Changes to a minibinder against an anti-sigma factor antagonist

A glycine, bare of any side chain, sits between a leucine and an isoleucine on a helical face of the target, an anti-sigma factor antagonist from Tissierellia. The binder is a helical minibinder of 85 residues. All structures and outcomes here are computed, judged at the modelled interface rather than measured.

Target sequence: MDVIKKDGIFYLSGEFDIFHAGNVESKIMEDYDKKSDLILDFSGVTFMDSTGLGILISMLKELEEDGNTILVKNATKRIKKVFEITELDKVFGIND

Starting binder: SRIKFFKYFFKFFKKIKKKLEKKIKKIKNKKKKKHLEKFVKKLKNIADAMNKKFLKNVDKVDDEDYIIYKAGLIVLANFLKKMLN

A model of the two together, with the target as the first chain:
Amino acid sequence: MDVIKKDGIFYLSGEFDIFHAGNVESKIMEDYDKKSDLILDFSGVTFMDSTGLGILISMLKELEEDGNTILVKNATKRIKKVFEITELDKVFGIND
Amino acid sequence: SRIKFFKYFFKFFKKIKKKLEKKIKKIKNKKKKKHLEKFVKKLKNIADAMNKKFLKNVDKVDDEDYIIYKAGLIVLANFLKKMLN
């Protein structure tokens, strides 16, 4: 899974699962500006499992200590369904 | 059965949540304690919302959606368990 930062947005691509999520959290948190919300672009994310959800919740806990949140943008219909079924869509601003 | 998993999950989740709340009460840093209490409450509210949705639709949810639902509940429980350690 690839992570690219451009203009303050982190673009994720590939499968966000136990096999491919490797160092995604550390890659993001190393470059994240702690003074703003973390913006993740999911346009390239093709699949997500419980590992991916767990990583998002882990980062959310850390960001909320500083009063920030995570916003997930451009998720596909399939990935939006994962957030909606798990009641995480409002938490990550899926439909905002 | 799907209901059997649900009953087992929420008994397990409740047990972990209680243990974690005990651990959080011992935290001396008031800001850290307050944040952790709020975050545990957020995770509980998400699990409760999933539970309410599931109970309304237990026989109507296809197998693919049920797998996603289980994964979400398991993620929340595992995260709380991780916070205990």

The binder meets the target through its second and third helices. The target presents one helix carrying Ser50, Gly54, Ile57 and Lys61, and another carrying Lys81, Val82 and Ile85, followed by a loop with Glu87. Each variant is built on and compared with the reference, the best design so far. All changes are to the binder.

1. In the variant with Lys53 to Asp and Phe79 to Tyr, the binder's predicted hold on the target is far weaker. No reliable complex emerges. In the reference, Lys53 of helix 2 forms a salt bridge with target Glu87 and a hydrogen bond to the backbone of target Glu84, so aspartate probably brings repulsion. Tyrosine adds a hydroxyl where Phe79 meets target Ile57, Ser58 and Lys61. The starting design remains the reference.

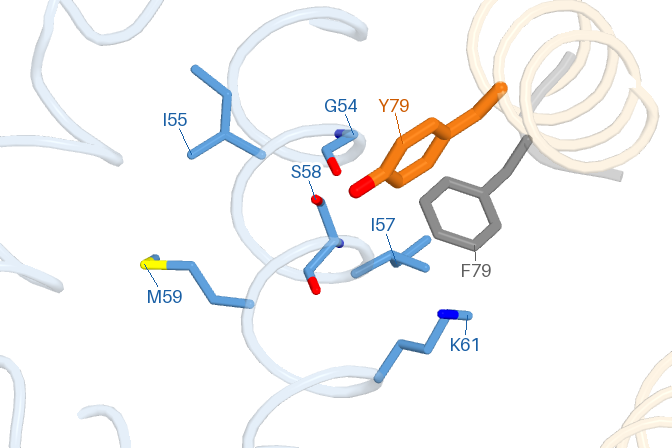
Phe79 to Tyr, overlaid on the reference pose near target Ile57, Ser58 and Lys61, with the old side chain gray, the new one orange and target residues blue. Each close-up shows one of several predicted models, with close polar atoms joined by dashes; the description keeps to bonds found in a majority of the models.

2. Together, Asp65 to Glu, Ala71 to Gly and Phe79 to Val enhance predicted affinity. All lie in helix 3. Val79 keeps only target Ile57 of the ring's partners, and Glu65 stays against target Ile85 but lacks the salt bridge to target Lys81. Position 71 still grazes target Ser50. With contacts also lost at binder Phe39 and Val75, the gain has no evident structural explanation. This becomes the reference.

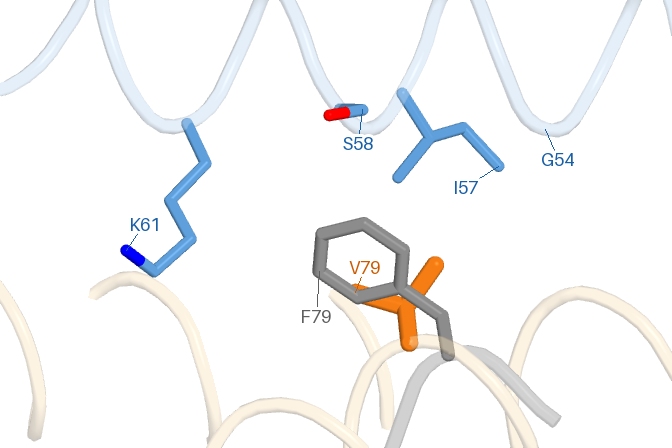
Phe79 to Val, beside target Gly54, Ile57, Ser58 and Lys61.

3. When you put Met50 to Ser and Val75 to Ala into the binder, predicted affinity rises. Ser50 only brushes the target's Thr86 and Glu87, where methionine rested. Ala75 reaches target Leu53 as well as target Ser50. Binder Leu43 gains target Ile57, and binder Glu65 now pairs with target Lys81. Smaller side chains may let the helices settle closer. Both changes carry forward.

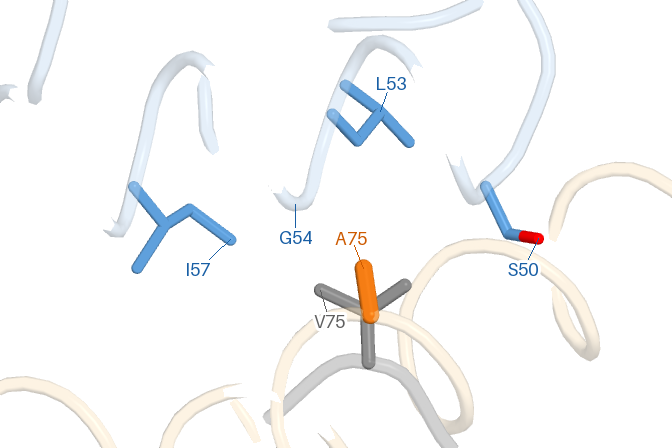
Val75 to Ala, facing target Ser50, Leu53, Gly54 and Ile57.

4. With Lys42 to Leu, Ile68 to His, Tyr69 to Leu and Ala75 to Pro, the predicted hold is much weaker. The model cannot place this variant with confidence. Leucine cannot reproduce the salt bridge from Lys42 to target Glu64, histidine puts a polar ring where Ile68 covers target Val82 and Ile85, and Tyr69 no longer offers its ring to that isoleucine. Proline probably distorts helix 3. The reference stands.

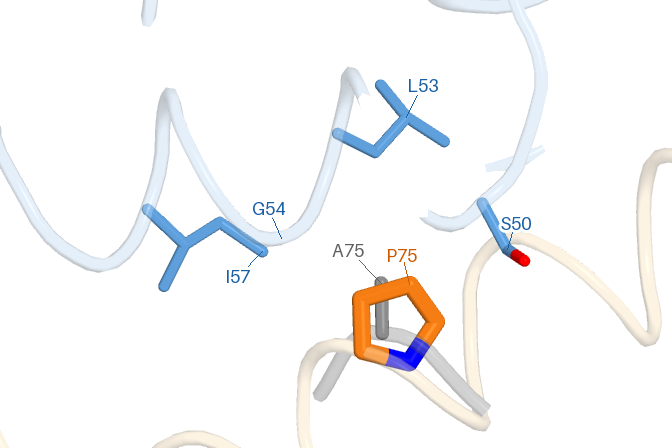
Ala75 to Pro, near target Ser50, Leu53 and Gly54.

5. The combination of Phe12 to Arg, Leu36 to Asn and Asp48 to Ile is about neutral for predicted affinity. None of the original residues has a lasting contact with the target, and of the replacements only Asn36 skims it, at Lys61 and Glu65. That remoteness probably explains the tolerance. The changes are not kept.

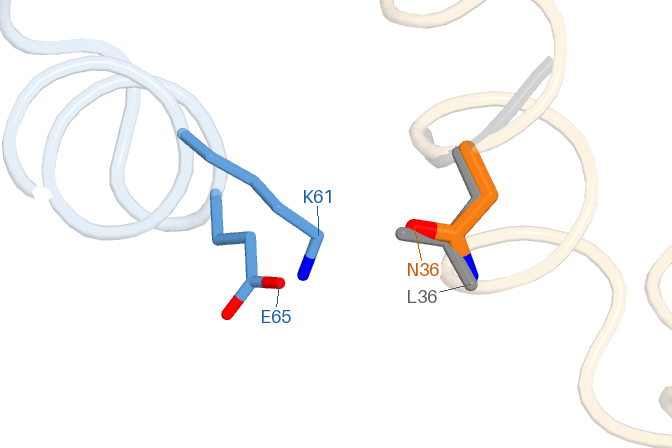
Leu36 to Asn, near target Lys61 and Glu65.

6. When Ile68 to Tyr and Ala75 to Val go into the binder, predicted affinity falls steeply. Tyr68 still lies against target Val82 and Ile85. Val75 retains target Ser50 but loses target Leu53, and binder Val79 parts from target Gly54. This suggests that added bulk props helix 3 away from the target, though either change could be responsible. Both are dropped.

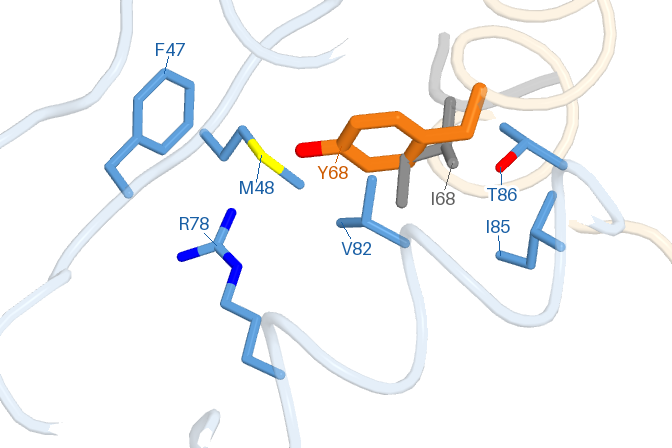
Ile68 to Tyr, among target Arg78, Val82, Ile85 and Thr86.

7. In the variant with Ile68 to Phe, Tyr69 to Trp, Ala75 to Glu and Leu76 to Tyr, the modelled hold is far weaker. Its position on the target is uncertain. All four changes enlarge helix 3 residues that touch the target: 68 and 69 at Ile85, 75 at Leu53 and 76 at Ile57. Crowding is a likely cause, perhaps compounded by a charge beside that leucine. The reference is unchanged.

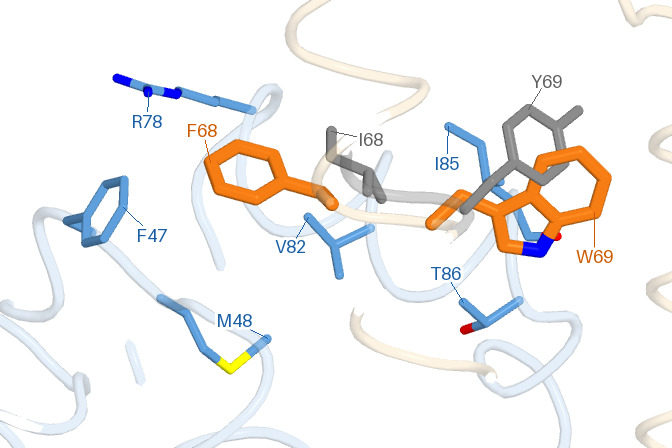
Ile68 to Phe and Tyr69 to Trp, near target Val82, Ile85 and Thr86.

8. The set Tyr8 to Lys, Lys14 to Leu, Lys17 to Leu and Lys38 to Arg enhances predicted affinity. The first three sit in helix 1 and the last in helix 2, and none touches the target steadily before or after. The only new contact joins binder Lys53 to target Ile85. Any benefit is presumably indirect, perhaps through the binder's own fold. All four enter the reference.

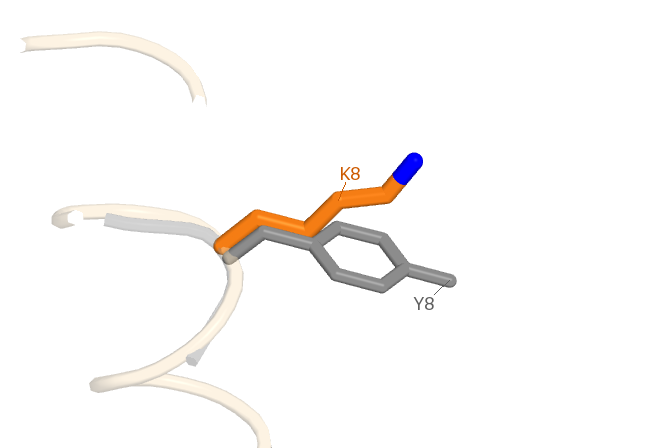
Tyr8 to Lys, with no target residue close enough to be drawn.

9. When you introduce Leu36 to Asn, Ile74 to Ser and Val79 to Glu, predicted affinity roughly holds. Position 36 still skims target Lys61. Ser74 gives up target Ser50, as does binder Ala75, and binder Lys53 loses target Ile85. Glu79 leaves target Gly54 but stays on Ile57, plausibly through its methylene groups. A new hydrogen bond from binder Lys82 to target Ser58 may offset the losses. The reference stays.

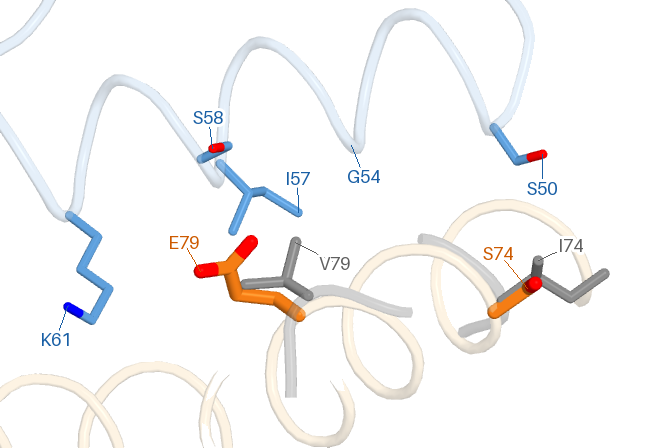
Val79 to Glu and Ile74 to Ser, along target Ser50, Gly54, Ile57 and Ser58.

10. In the variant carrying Phe39 to Gln, Lys53 to Tyr and Ala75 to Ser, the computed hold is much weaker. No dependable arrangement is found. Glutamine removes the ring lying against target Leu60 and Lys61, tyrosine cannot supply the charge that pairs with target Glu87, and serine brings a hydroxyl toward target Leu53. Any of these could contribute, and none is retained.

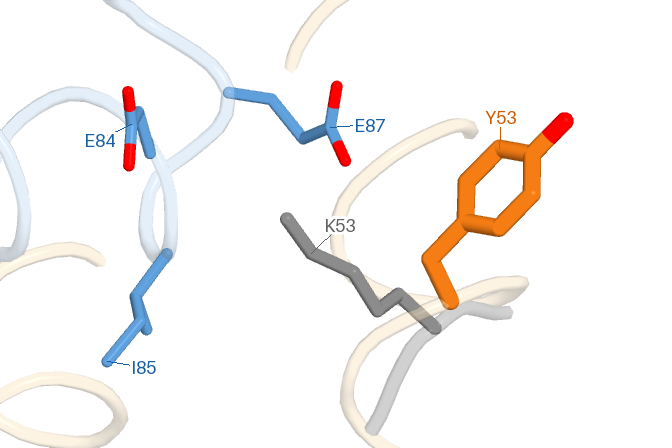
Lys53 to Tyr, overlaid on the reference pose beside target Glu84, Ile85 and Glu87.

11. Combining His35 to Asn, Phe39 to Asp and Gly71 to Leu greatly reduces predicted affinity. The complex is too uncertain to read. In the reference, His35 hydrogen-bonds to the backbone of target Lys61 and leans on target Glu64 and Glu65. Aspartate at 39 would put a charge against target Leu60, while leucine at 71 may crowd target Ser50 and Leu53, which glycine just grazes. The variant is set aside.

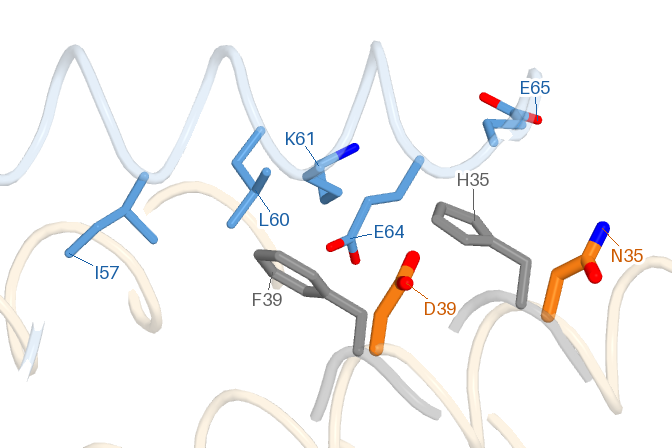
Phe39 to Asp and His35 to Asn, overlaid on the reference pose near target Leu60, Lys61, Glu64 and Glu65.

12. When you put Tyr69 to Thr and Val79 to Ala into the binder, predicted affinity drops sharply. The shorter side chains scarcely reach target Ile85 and Ile57, respectively. The binder also shifts: its His35 abandons target Lys61, Glu64 and Glu65 and hydrogen-bonds to the backbone of target Gly67. Thinning both nonpolar contacts at once seems to leave helix 3 poorly anchored. Neither change is kept.

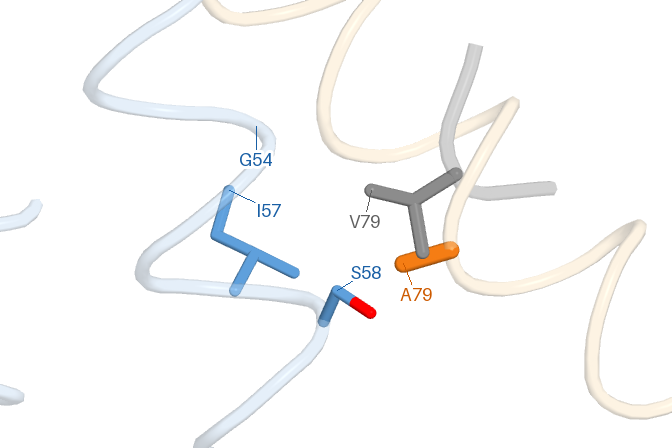
Val79 to Ala, opposite target Gly54, Ile57 and Ser58.

13. With Glu65 to Lys, Leu76 to Phe and Val79 to Ile, the binder's expected hold is far weaker. The prediction settles on no trustworthy placement. Lysine at 65 would face target Lys81 with a like charge instead of a salt bridge. The other two changes add bulk around target Ile57, but their effect cannot be separated from the charge reversal. The reference stands.

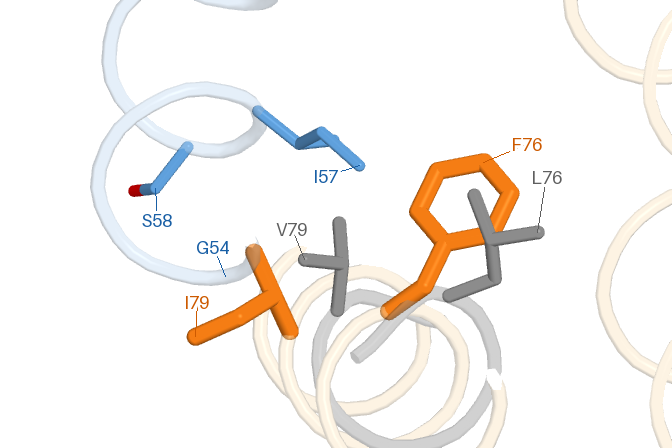
Val79 to Ile and Leu76 to Phe, around target Gly54, Ile57 and Ser58.

14. The changes Lys53 to Ser, Ile74 to Leu and Ala75 to Ile strongly reduce predicted affinity. Ser53 hardly reaches target Glu87 and loses both the salt bridge and the backbone hydrogen bond. Leu74 leaves target Ser50, and Ile75 trades target Leu53 for Gly54. Binder Leu43 and Leu76 both lose target Ile57, and binder Glu64 loses its salt bridge to target Arg78, as if the helices were wedged outward. The variant is dropped.

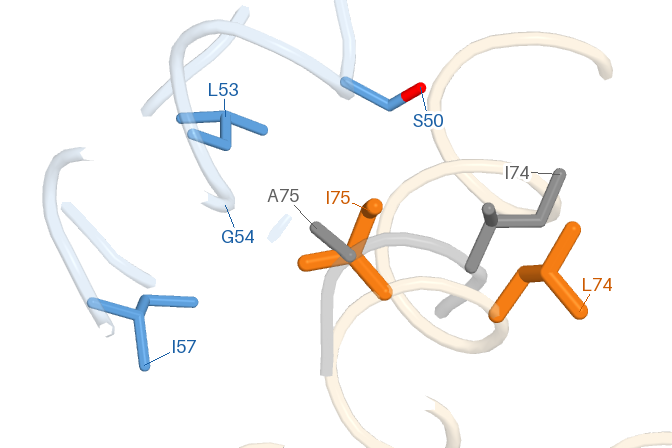
Ala75 to Ile and Ile74 to Leu, facing target Ser50, Leu53, Gly54 and Ile57.

15. When Phe39 to Gln and Ile46 to Gln enter the binder, predicted affinity falls a long way. No credible complex results. In the reference, Phe39 covers target Leu60 and Ile46 nestles against target Glu87, Leu88 and Val91. Polar amides are probably poor partners for these largely nonpolar surfaces. The reference is retained.

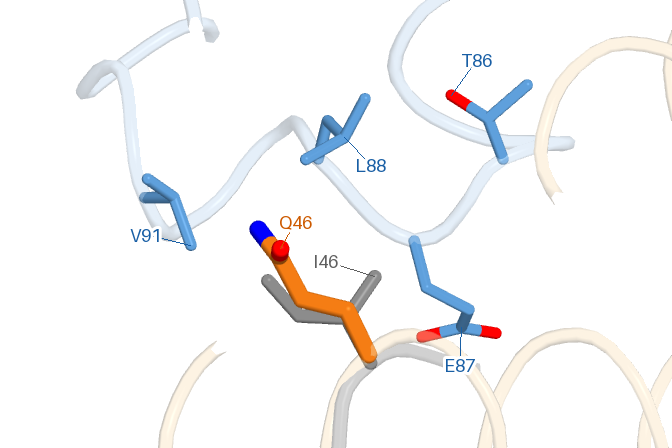
Ile46 to Gln, overlaid on the reference pose by target Glu87, Leu88 and Val91.

16. In the variant with His35 to Lys, Leu43 to Asp, Ile46 to Phe and Val79 to Thr, the predicted hold is far weaker. Its binding mode is unresolved. Aspartate and threonine bring polar groups to target Ile57, phenylalanine may overfill the space by target Leu88, and lysine may not reproduce the histidine's backbone hydrogen bond. These changes are not adopted.

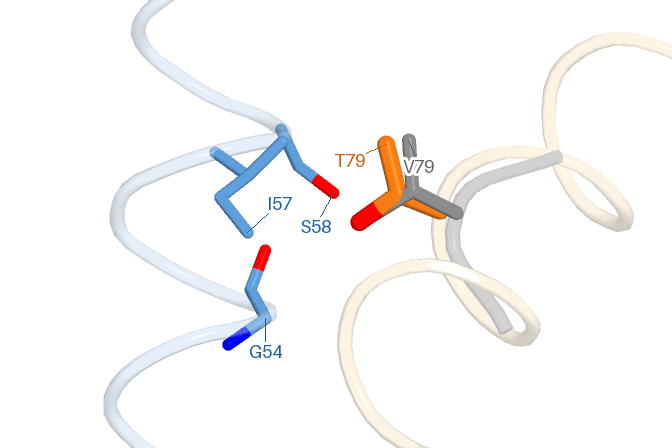
Val79 to Thr, overlaid on the reference pose near target Gly54, Ile57 and Ser58.

The best design is variant 8, which also carries the changes of variants 2 and 3. It is predicted to bind far better than the start, with a confidently modelled interface.

Final binder: SRIKFFKKFFKFFLKILKKLEKKIKKIKNKKKKKHLERFVKKLKNIADASNKKFLKNVDKVDDEEYIIYKGGLIALANVLKKMLN

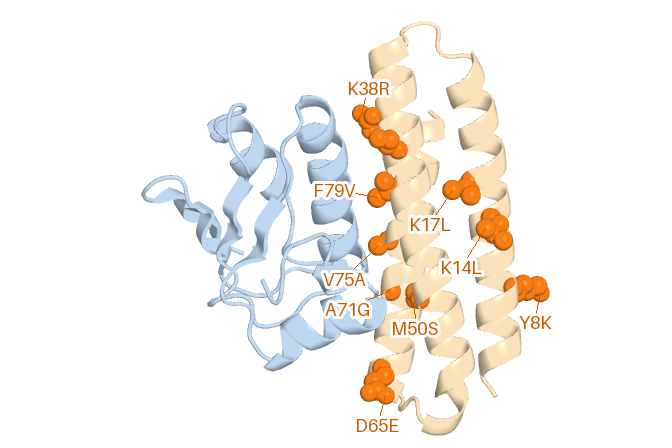
The final complex, with the target pale blue, the binder pale orange and side chains that differ from the start as orange spheres.

No change is tested alone, so these preferences are inferences. The predictions favor nonpolar cover for the target's hydrophobic patches: binder Leu43, Leu76 and Val79 around Ile57, Phe39 against Leu60, Ile46 against Leu88 and Val91, and Ile68 and Tyr69 over Ile85. Opposite target Ser50 and Leu53, they favor small residues, Gly71 and Ala75. Position 79 has some latitude, since glutamate there appears in a neutral variant.

Around this core, they favor complementary charges: binder Lys53 for target Glu87, binder Lys42 for target Glu64, and binder Glu65 and Glu64 for target Lys81 and Arg78. Binder His35 adds a hydrogen bond to the target's backbone. They disfavor reversing or removing the charges tested, putting polar groups at binder positions 39, 43 and 46, enlarging positions 68, 75 and 76, and trimming 69 and 79 together.